# Side-chain chemistry at a nanobody interface with RidA

The chosen site on the enamine deaminase RidA from Rhodospirillales poses a problem of mixed chemistry. A loop rich in small residues, a helical stretch and a strand bring hydrophobic side chains close to charged groups and exposed backbone. A binder has to cover the greasy patches without leaving buried polar groups unpartnered.

Target sequence: MTIHNPDSIAAPVGAYVHGLETAPGARILHVSGQIGMAKDGTIPAGTKAQSELVWQNIAEILASAGMEISDIVKMTAYLLGPEDLADYGAARTAALAGHKPTSTLIFVAGLVKPELRVEVEVVAAKA

Starting nanobody: QVQLVESGGGLVQAGGSLRLSCAASGRSLSLYVVGWFRQAPGKERDIVAAIIVGIGRTYYADSVKGRFTISRDNAKNTVYLQMNSLKPEDTAVYYCNAADLEGFGSEEDGSWGQGTQVTVSS

Predicted complex (target, then binder):
């Protein structure tokens, strides 16, 4: 993957890059938005536990395609508000383990269930 | 890179007030979430308050709601924590963190100040 952070715009302020170019012919995996739901359908209380499950679920989906976290090229995170940021941020940092994808974070009015605090969708690519 | 300088800590009697400052250089804080965390001896570092500087949205931990106010002064590139009605349980080292929305609170991401001691005597 080739990083594109042009000097003509403000440098990234966090653990992301402005652009990430994939190799020609790379396999592309689109991952549906993951919520903090365990295999048995339970949703733990709170942003920390839900964020950890989100990343576990993403990692399992990547592994099923022979991919890993470092193959993520784009992620989009949906949170309810500032109260979620610290716990979500810690989980994200741990899961990415130094990998810097392209990244968007948005606060939303709600997720599909009232107990949900976080949802993340990703796109991965591997040559 | 943003660099943070904290000030305003000290010793105060219960019921008193302190104002903490987190002054930034290098980049505008308007690009960041800025927050105050505190760590008492033998405890984990806990979030106290946060502000999304660009839009002014705030968050407060339940333990400080109604007593603490986080605010910004964009002209001075500074975020403040006004701490009123202080209690002995507010005693801690207070740290300022500035990060993008996704790295806020992470020790590995963003910028942290060195900390300022707040001691509330009974």

Residues are numbered sequentially along each chain, without an antibody numbering scheme. All structures were computed, and every verdict on binding is a prediction drawn from the modeled interface, not a measurement.

Initially, the nanobody's CDR1 met the target loop around Val13, CDR2 lay against Pro82, and CDR3 reached across the loop, helix and strand. Each variant was made from, and compared with, the best design so far, called the parent sequence. All edits were to the binder.

## 1. Arg27→Ile + Leu101→Glu

This variant underperformed in silico and could not be placed reliably on the target. In the parent sequence, Arg27 of CDR1 hydrogen-bonded to the target backbone at Ala11 and Pro12, while Leu101 of CDR3 rested against the target's Leu85, Leu105 and Phe107. Isoleucine cannot make those side-chain bonds, and glutamate would bring charge to a hydrophobic patch. Either could explain the result, and both edits were discarded.

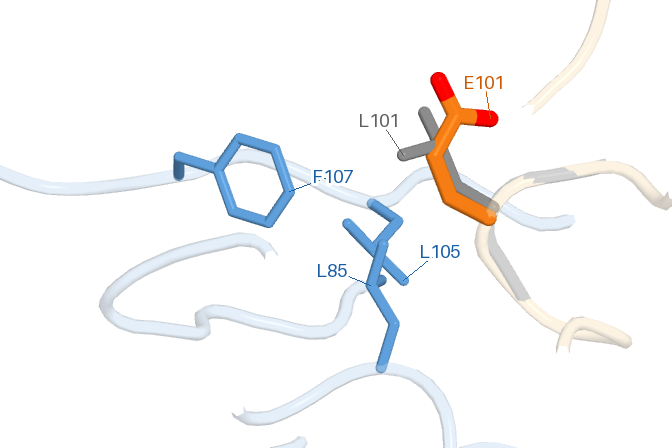
Leu101→Glu beside target Leu85, Leu105 and Phe107, with the old side chain gray, the new one orange and target residues blue. Each close-up shows one of several predicted models, with close polar atoms joined by dashes; the text follows the consensus of the predictions, so the two can differ.

## 2. Arg57→Lys + Leu101→Lys

Predicted binding was far stronger, and this variant became the parent sequence. The pose shifted. Lys101 left the leucine's hydrophobic patch, lay against the target's Tyr16 and Ser103, and hydrogen-bonded to the Ser103 backbone. In CDR2, Arg57 had touched target Pro82, whereas Lys57 found no lasting partner.

The binder's Asp100 gained a hydrogen bond to Tyr16, its Val33 reached Phe107, and its Arg27 reached Val13. Its Glu102 gave up a salt bridge to Arg92, a hydrogen bond to Ser103 and contact with Leu105. Lysine's long, amine-tipped chain plausibly suited the aromatic ring and backbone carbonyl, although neither edit was tested alone.

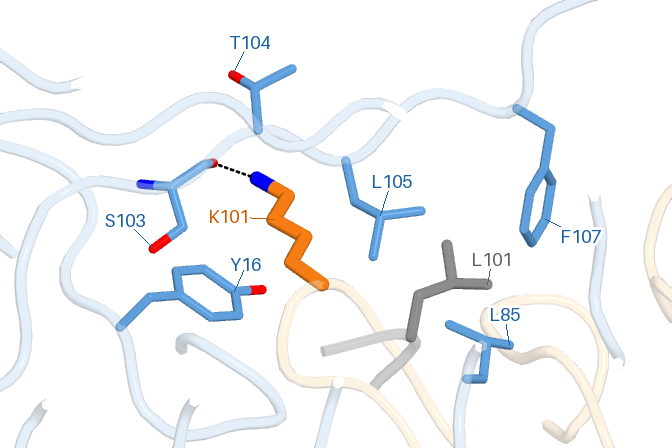
Leu101→Lys among target Tyr16, Leu85, Ser103, Leu105 and Phe107.

## 3. Asp100→Glu + Phe104→Leu

These CDR3 edits came out ahead in the prediction and were carried forward. Glu100 kept the aspartate's contact with target Val13 and hydrogen bond to Tyr16, and also lay against that tyrosine, perhaps through its extra methylene. Leu104 preserved the side-chain contact and backbone-to-backbone hydrogen bond with target Leu85, but lost Ala86. The binder's framework Ile47 now met Ala86, its Lys57 met Pro82, and its Arg27 met Ala10. The gain could not be assigned to one edit.

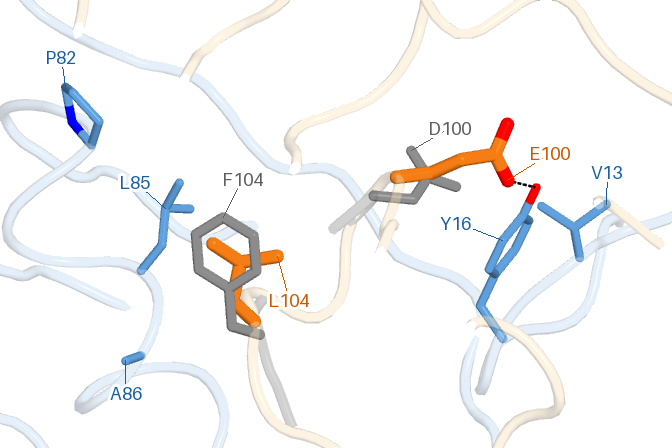
Asp100→Glu + Phe104→Leu with target Val13, Tyr16, Leu85 and Ala86.

## 4. Tyr59→Trp

This CDR2 edit was predicted to diminish binding sharply and was dropped. Tryptophan touched the target's Pro82 and Glu83 just as tyrosine had, and the only loss was between binder Arg27 and target Ala10. The larger ring may have fitted poorly, but the contacts did not explain so large a decline.

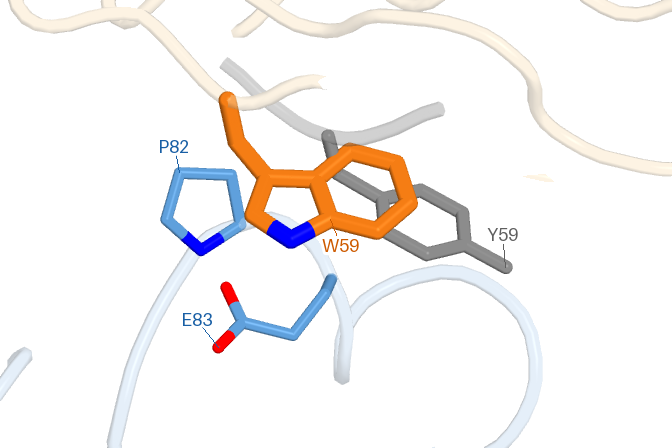
Tyr59→Trp beside target Pro82 and Glu83.

## 5. Lys57→Ile + Glu100→Asp

The variant ranked far worse, leaving the parent sequence in place. Ile57 only grazed target Pro82, where lysine had made firm contact, while Asp100 retained the glutamate's contacts with Val13 and Tyr16, including the hydrogen bond. Binder Val33 lost Phe107, and Arg27 gained Ala11. Poorer reach from the branched isoleucine was a possible cause, but the shorter acid could also have contributed.

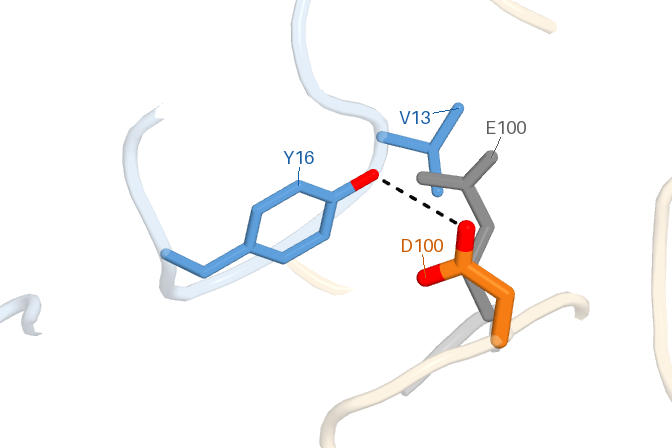
Glu100→Asp beside target Val13 and Tyr16.

## 6. Tyr32→Leu

With this CDR1 edit the design outperformed the parent sequence in silico and replaced it. Both tyrosine and leucine lay against the target's Val13. Elsewhere, binder Asp109 gained contact with Ala15, and Arg27 lost Ala10. The improvement belonged to this single edit, perhaps because a compact aliphatic side chain fitted the valine more closely than a phenol ring did.

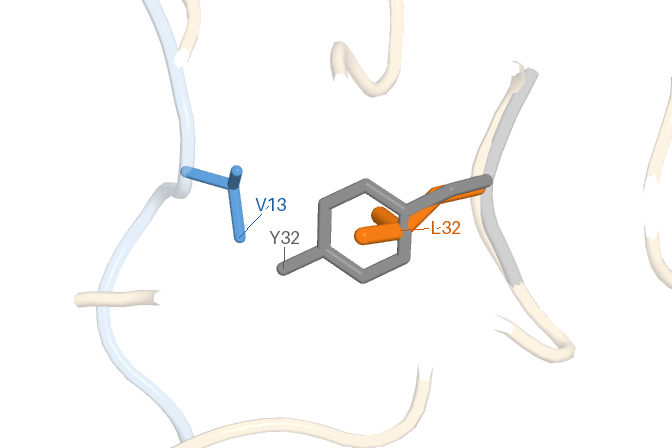
Tyr32→Leu beside target Val13.

## 7. Lys57→Leu + Leu104→Ile

The pair fell far behind in the prediction and was rejected. No dependable pose emerged to show what became of the binder's Lys57 against Pro82 or its Leu104 against Leu85. Isoleucine branches next to the main chain and might have disturbed the backbone hydrogen bond to Leu85, though the loss of lysine could equally have mattered.

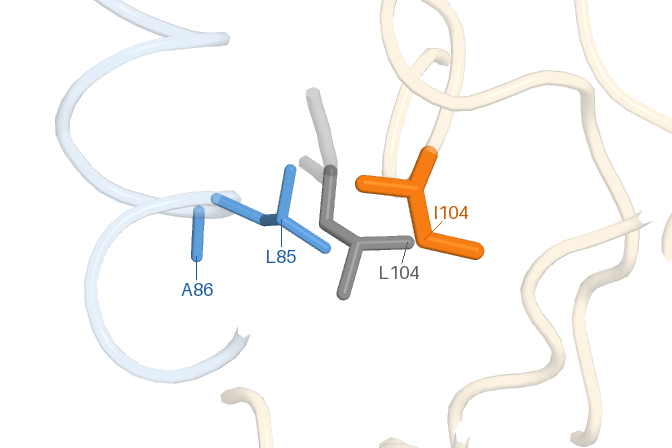
Leu104→Ile near target Leu85 and Ala86.

## 8. Lys57→Ile + Ser106→Leu

Predicted binding was much weaker, and neither edit was kept. This time Ile57 maintained contact with target Pro82. In CDR3, Ser106 had touched and hydrogen-bonded to target Thr93, whereas leucine, lacking a hydroxyl, lay against Gly89 instead. Binder Ile47 also lost Ala86. The missing hydrogen bond offered one explanation, but every variant with a hydrophobic residue at 57 had fared badly, always alongside another edit.

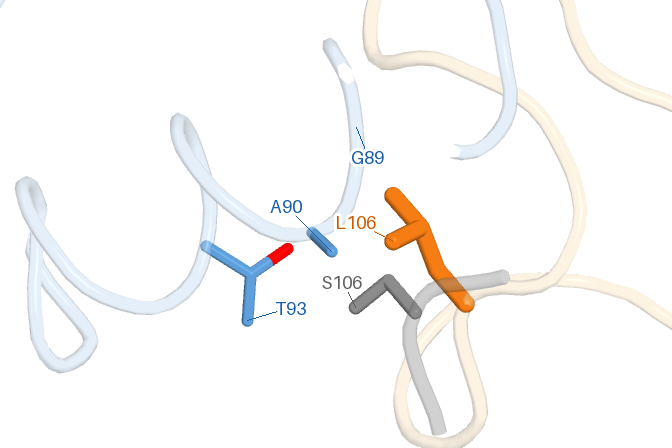
Ser106→Leu near target Gly89, Ala90 and Thr93.

## 9. Arg27→Trp + Leu104→Phe

This combination underperformed badly in silico, gave no trustworthy pose and was set aside. In the parent sequence, Arg27 bonded to the target's Ala11 backbone and touched Val13, while Leu104 engaged Leu85. Phenylalanine had been accommodated at 104 in earlier designs, which cast suspicion on the bulky tryptophan, although the surrounding sequence had since changed.

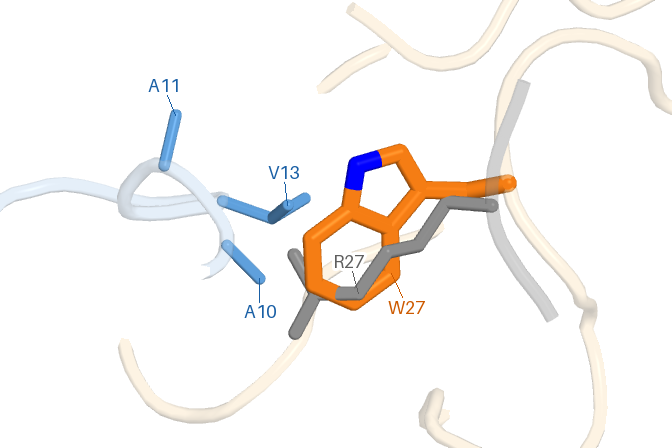
Arg27→Trp near target Ala10, Ala11 and Val13.

## 10. Leu104→Pro + Asp109→Asn

These CDR3 edits ranked much worse and were abandoned, with the binder's placement left uncertain. Proline has no amide hydrogen and restricts the main chain, so it may have disrupted the backbone hydrogen bond between Leu104 and target Leu85. Asparagine removed the charge of Asp109, which had bonded to target Thr93 and touched Ala15. The two effects could not be separated.

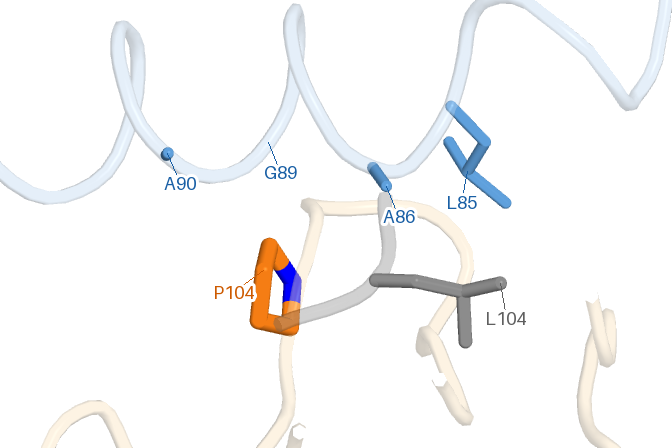
Leu104→Pro near target Leu85, Ala86, Gly89 and Ala90.

## 11. Ala50→Phe + Glu102→Tyr

A steep drop in predicted binding ruled out this variant, whose pose was unresolved. Ala50 in CDR2 had only brushed target Pro82, and Glu102 in CDR3 had lain against Gly14 and Arg92. Either new ring might have crowded the interface, and tyrosine also removed a negative charge beside the target's arginine.

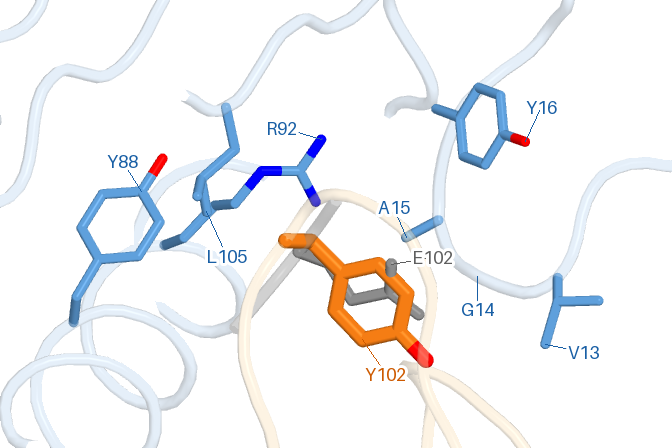
Glu102→Tyr among target Val13, Gly14, Tyr16, Tyr88 and Arg92.

## 12. Lys101→Phe

The edit came out far behind in the prediction, so lysine stayed. Lys101 had touched the target's Tyr16 and Ser103 and bonded to the Ser103 backbone, whereas the phenylalanine variant had no credible pose. Since leucine had supported a pose at this position, hydrophobicity alone was an unlikely explanation. The rigid ring probably fitted poorly, and it could not replace the hydrogen bond.

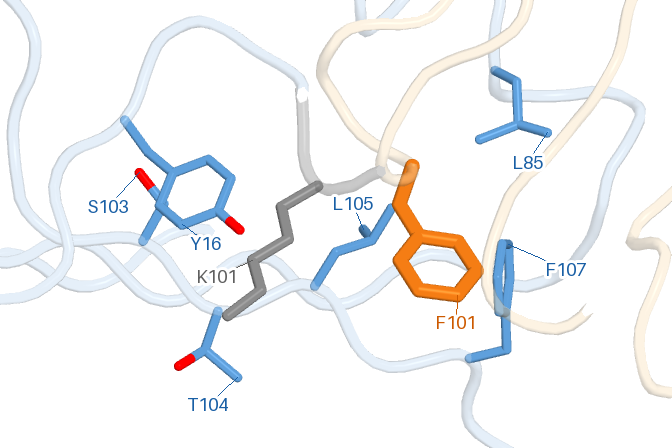
Lys101→Phe, laid onto the earlier design's pose, near target Tyr16, Leu85, Ser103, Leu105 and Phe107.

## 13. Arg27→Pro

Predicted binding was essentially unchanged, and the parent sequence was retained. Proline made no persistent target contact, giving up the arginine's hydrogen bond to the Ala11 backbone and its contact with Val13. Those interactions therefore seemed dispensable, and earlier declines involving position 27 could not simply be blamed on losing them.

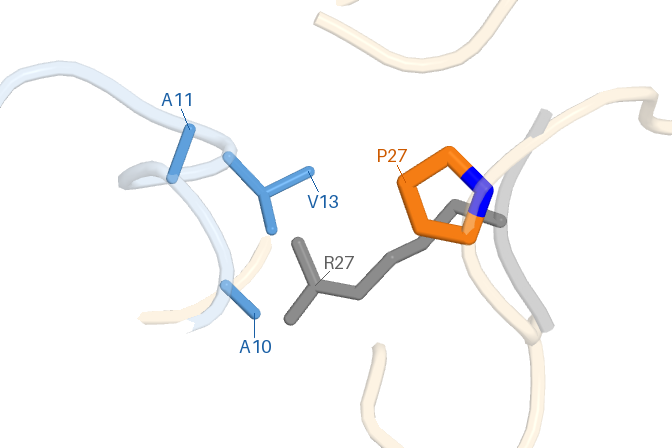
Arg27→Pro near target Ala10, Ala11 and Val13.

## 14. Asp109→Glu

The variant ranked about level with the parent sequence and was not adopted. The longer acid lost the aspartate's hydrogen bond to target Thr93 and its contact with Ala15, without finding another stable partner. Binder Ser106 also ceased to lie against Thr93. The aspartate's direct contacts apparently contributed little, at least while the charge was conserved.

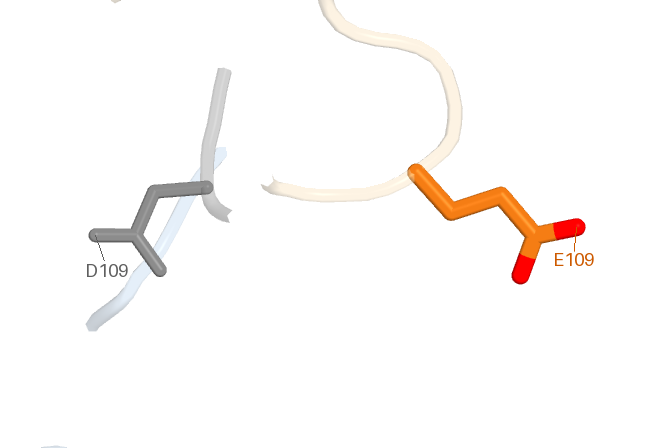
Asp109→Glu, with the old binder laid onto the new pose and no target residue close enough to be drawn.

## 15. Arg27→Asp + Asp109→Gly

The pair was predicted to diminish binding greatly and was discarded, having yielded no reliable pose. It removed the side chains that had met target Ala11 and Val13, and Ala15 and Thr93, respectively. Each set of contacts had been expendable alone. Their combined loss, an acid near the target's backbone carbonyls, or a glycine loosening CDR3 could each have been responsible.

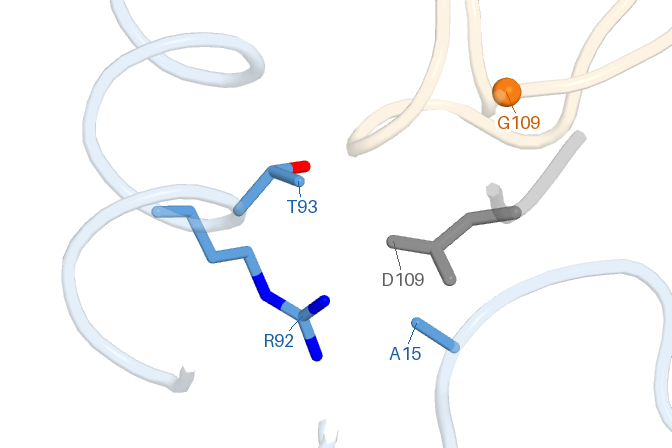
Asp109→Gly near target Ala15, Arg92 and Thr93.

## What the predictions favor

Variant 6 was the best design overall and ranked far better than the start, with a confidently modeled interface. It carried Tyr32→Leu + Arg57→Lys + Asp100→Glu + Leu101→Lys + Phe104→Leu.

Final sequence: QVQLVESGGGLVQAGGSLRLSCAASGRSLSLLVVGWFRQAPGKERDIVAAIIVGIGKTYYADSVKGRFTISRDNAKNTVYLQMNSLKPEDTAVYYCNAAEKEGLGSEEDGSWGQGTQVTVSS

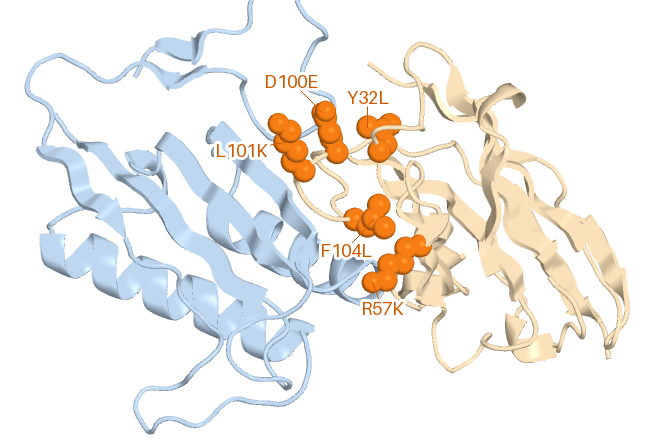
The whole final complex, with the target pale blue, the binder pale orange and side chains that differ from the start as orange spheres.

The predictions favor a CDR3 that combines reach with hydrogen bonding: lysine at 101 for the target's Tyr16 and Ser103 backbone, glutamate at 100 for Val13 and Tyr16, and leucine at 104 with its backbone bonded to Leu85. The best design also kept Glu102 beside target Arg92 and Ser106 bonded to Thr93, though neither was tested alone.

Around this core, the predictions favor leucine over tyrosine at 32 against target Val13, and tyrosine over tryptophan at 59 against Pro82 and Glu83, with lysine at 57 nearby. The binder's unedited Val33, Phe37, Ile47 and Ile52 supply hydrophobic cover for target Pro82, Leu85, Ala86 and Phe107. Position 27 tolerates proline, and 109 accepts either acid.

The clearest edits to avoid are phenylalanine at 101 and tryptophan at 59. Paired edits also warn, less conclusively, against aliphatic residues at 57, isoleucine or proline at 104, leucine at 106, new rings at 27, 50 or 102, acids at 27 or 101, and loss of the charge at 109. Overall, the modeled site favors modest hydrophobic side chains and well-placed polar groups over added bulk.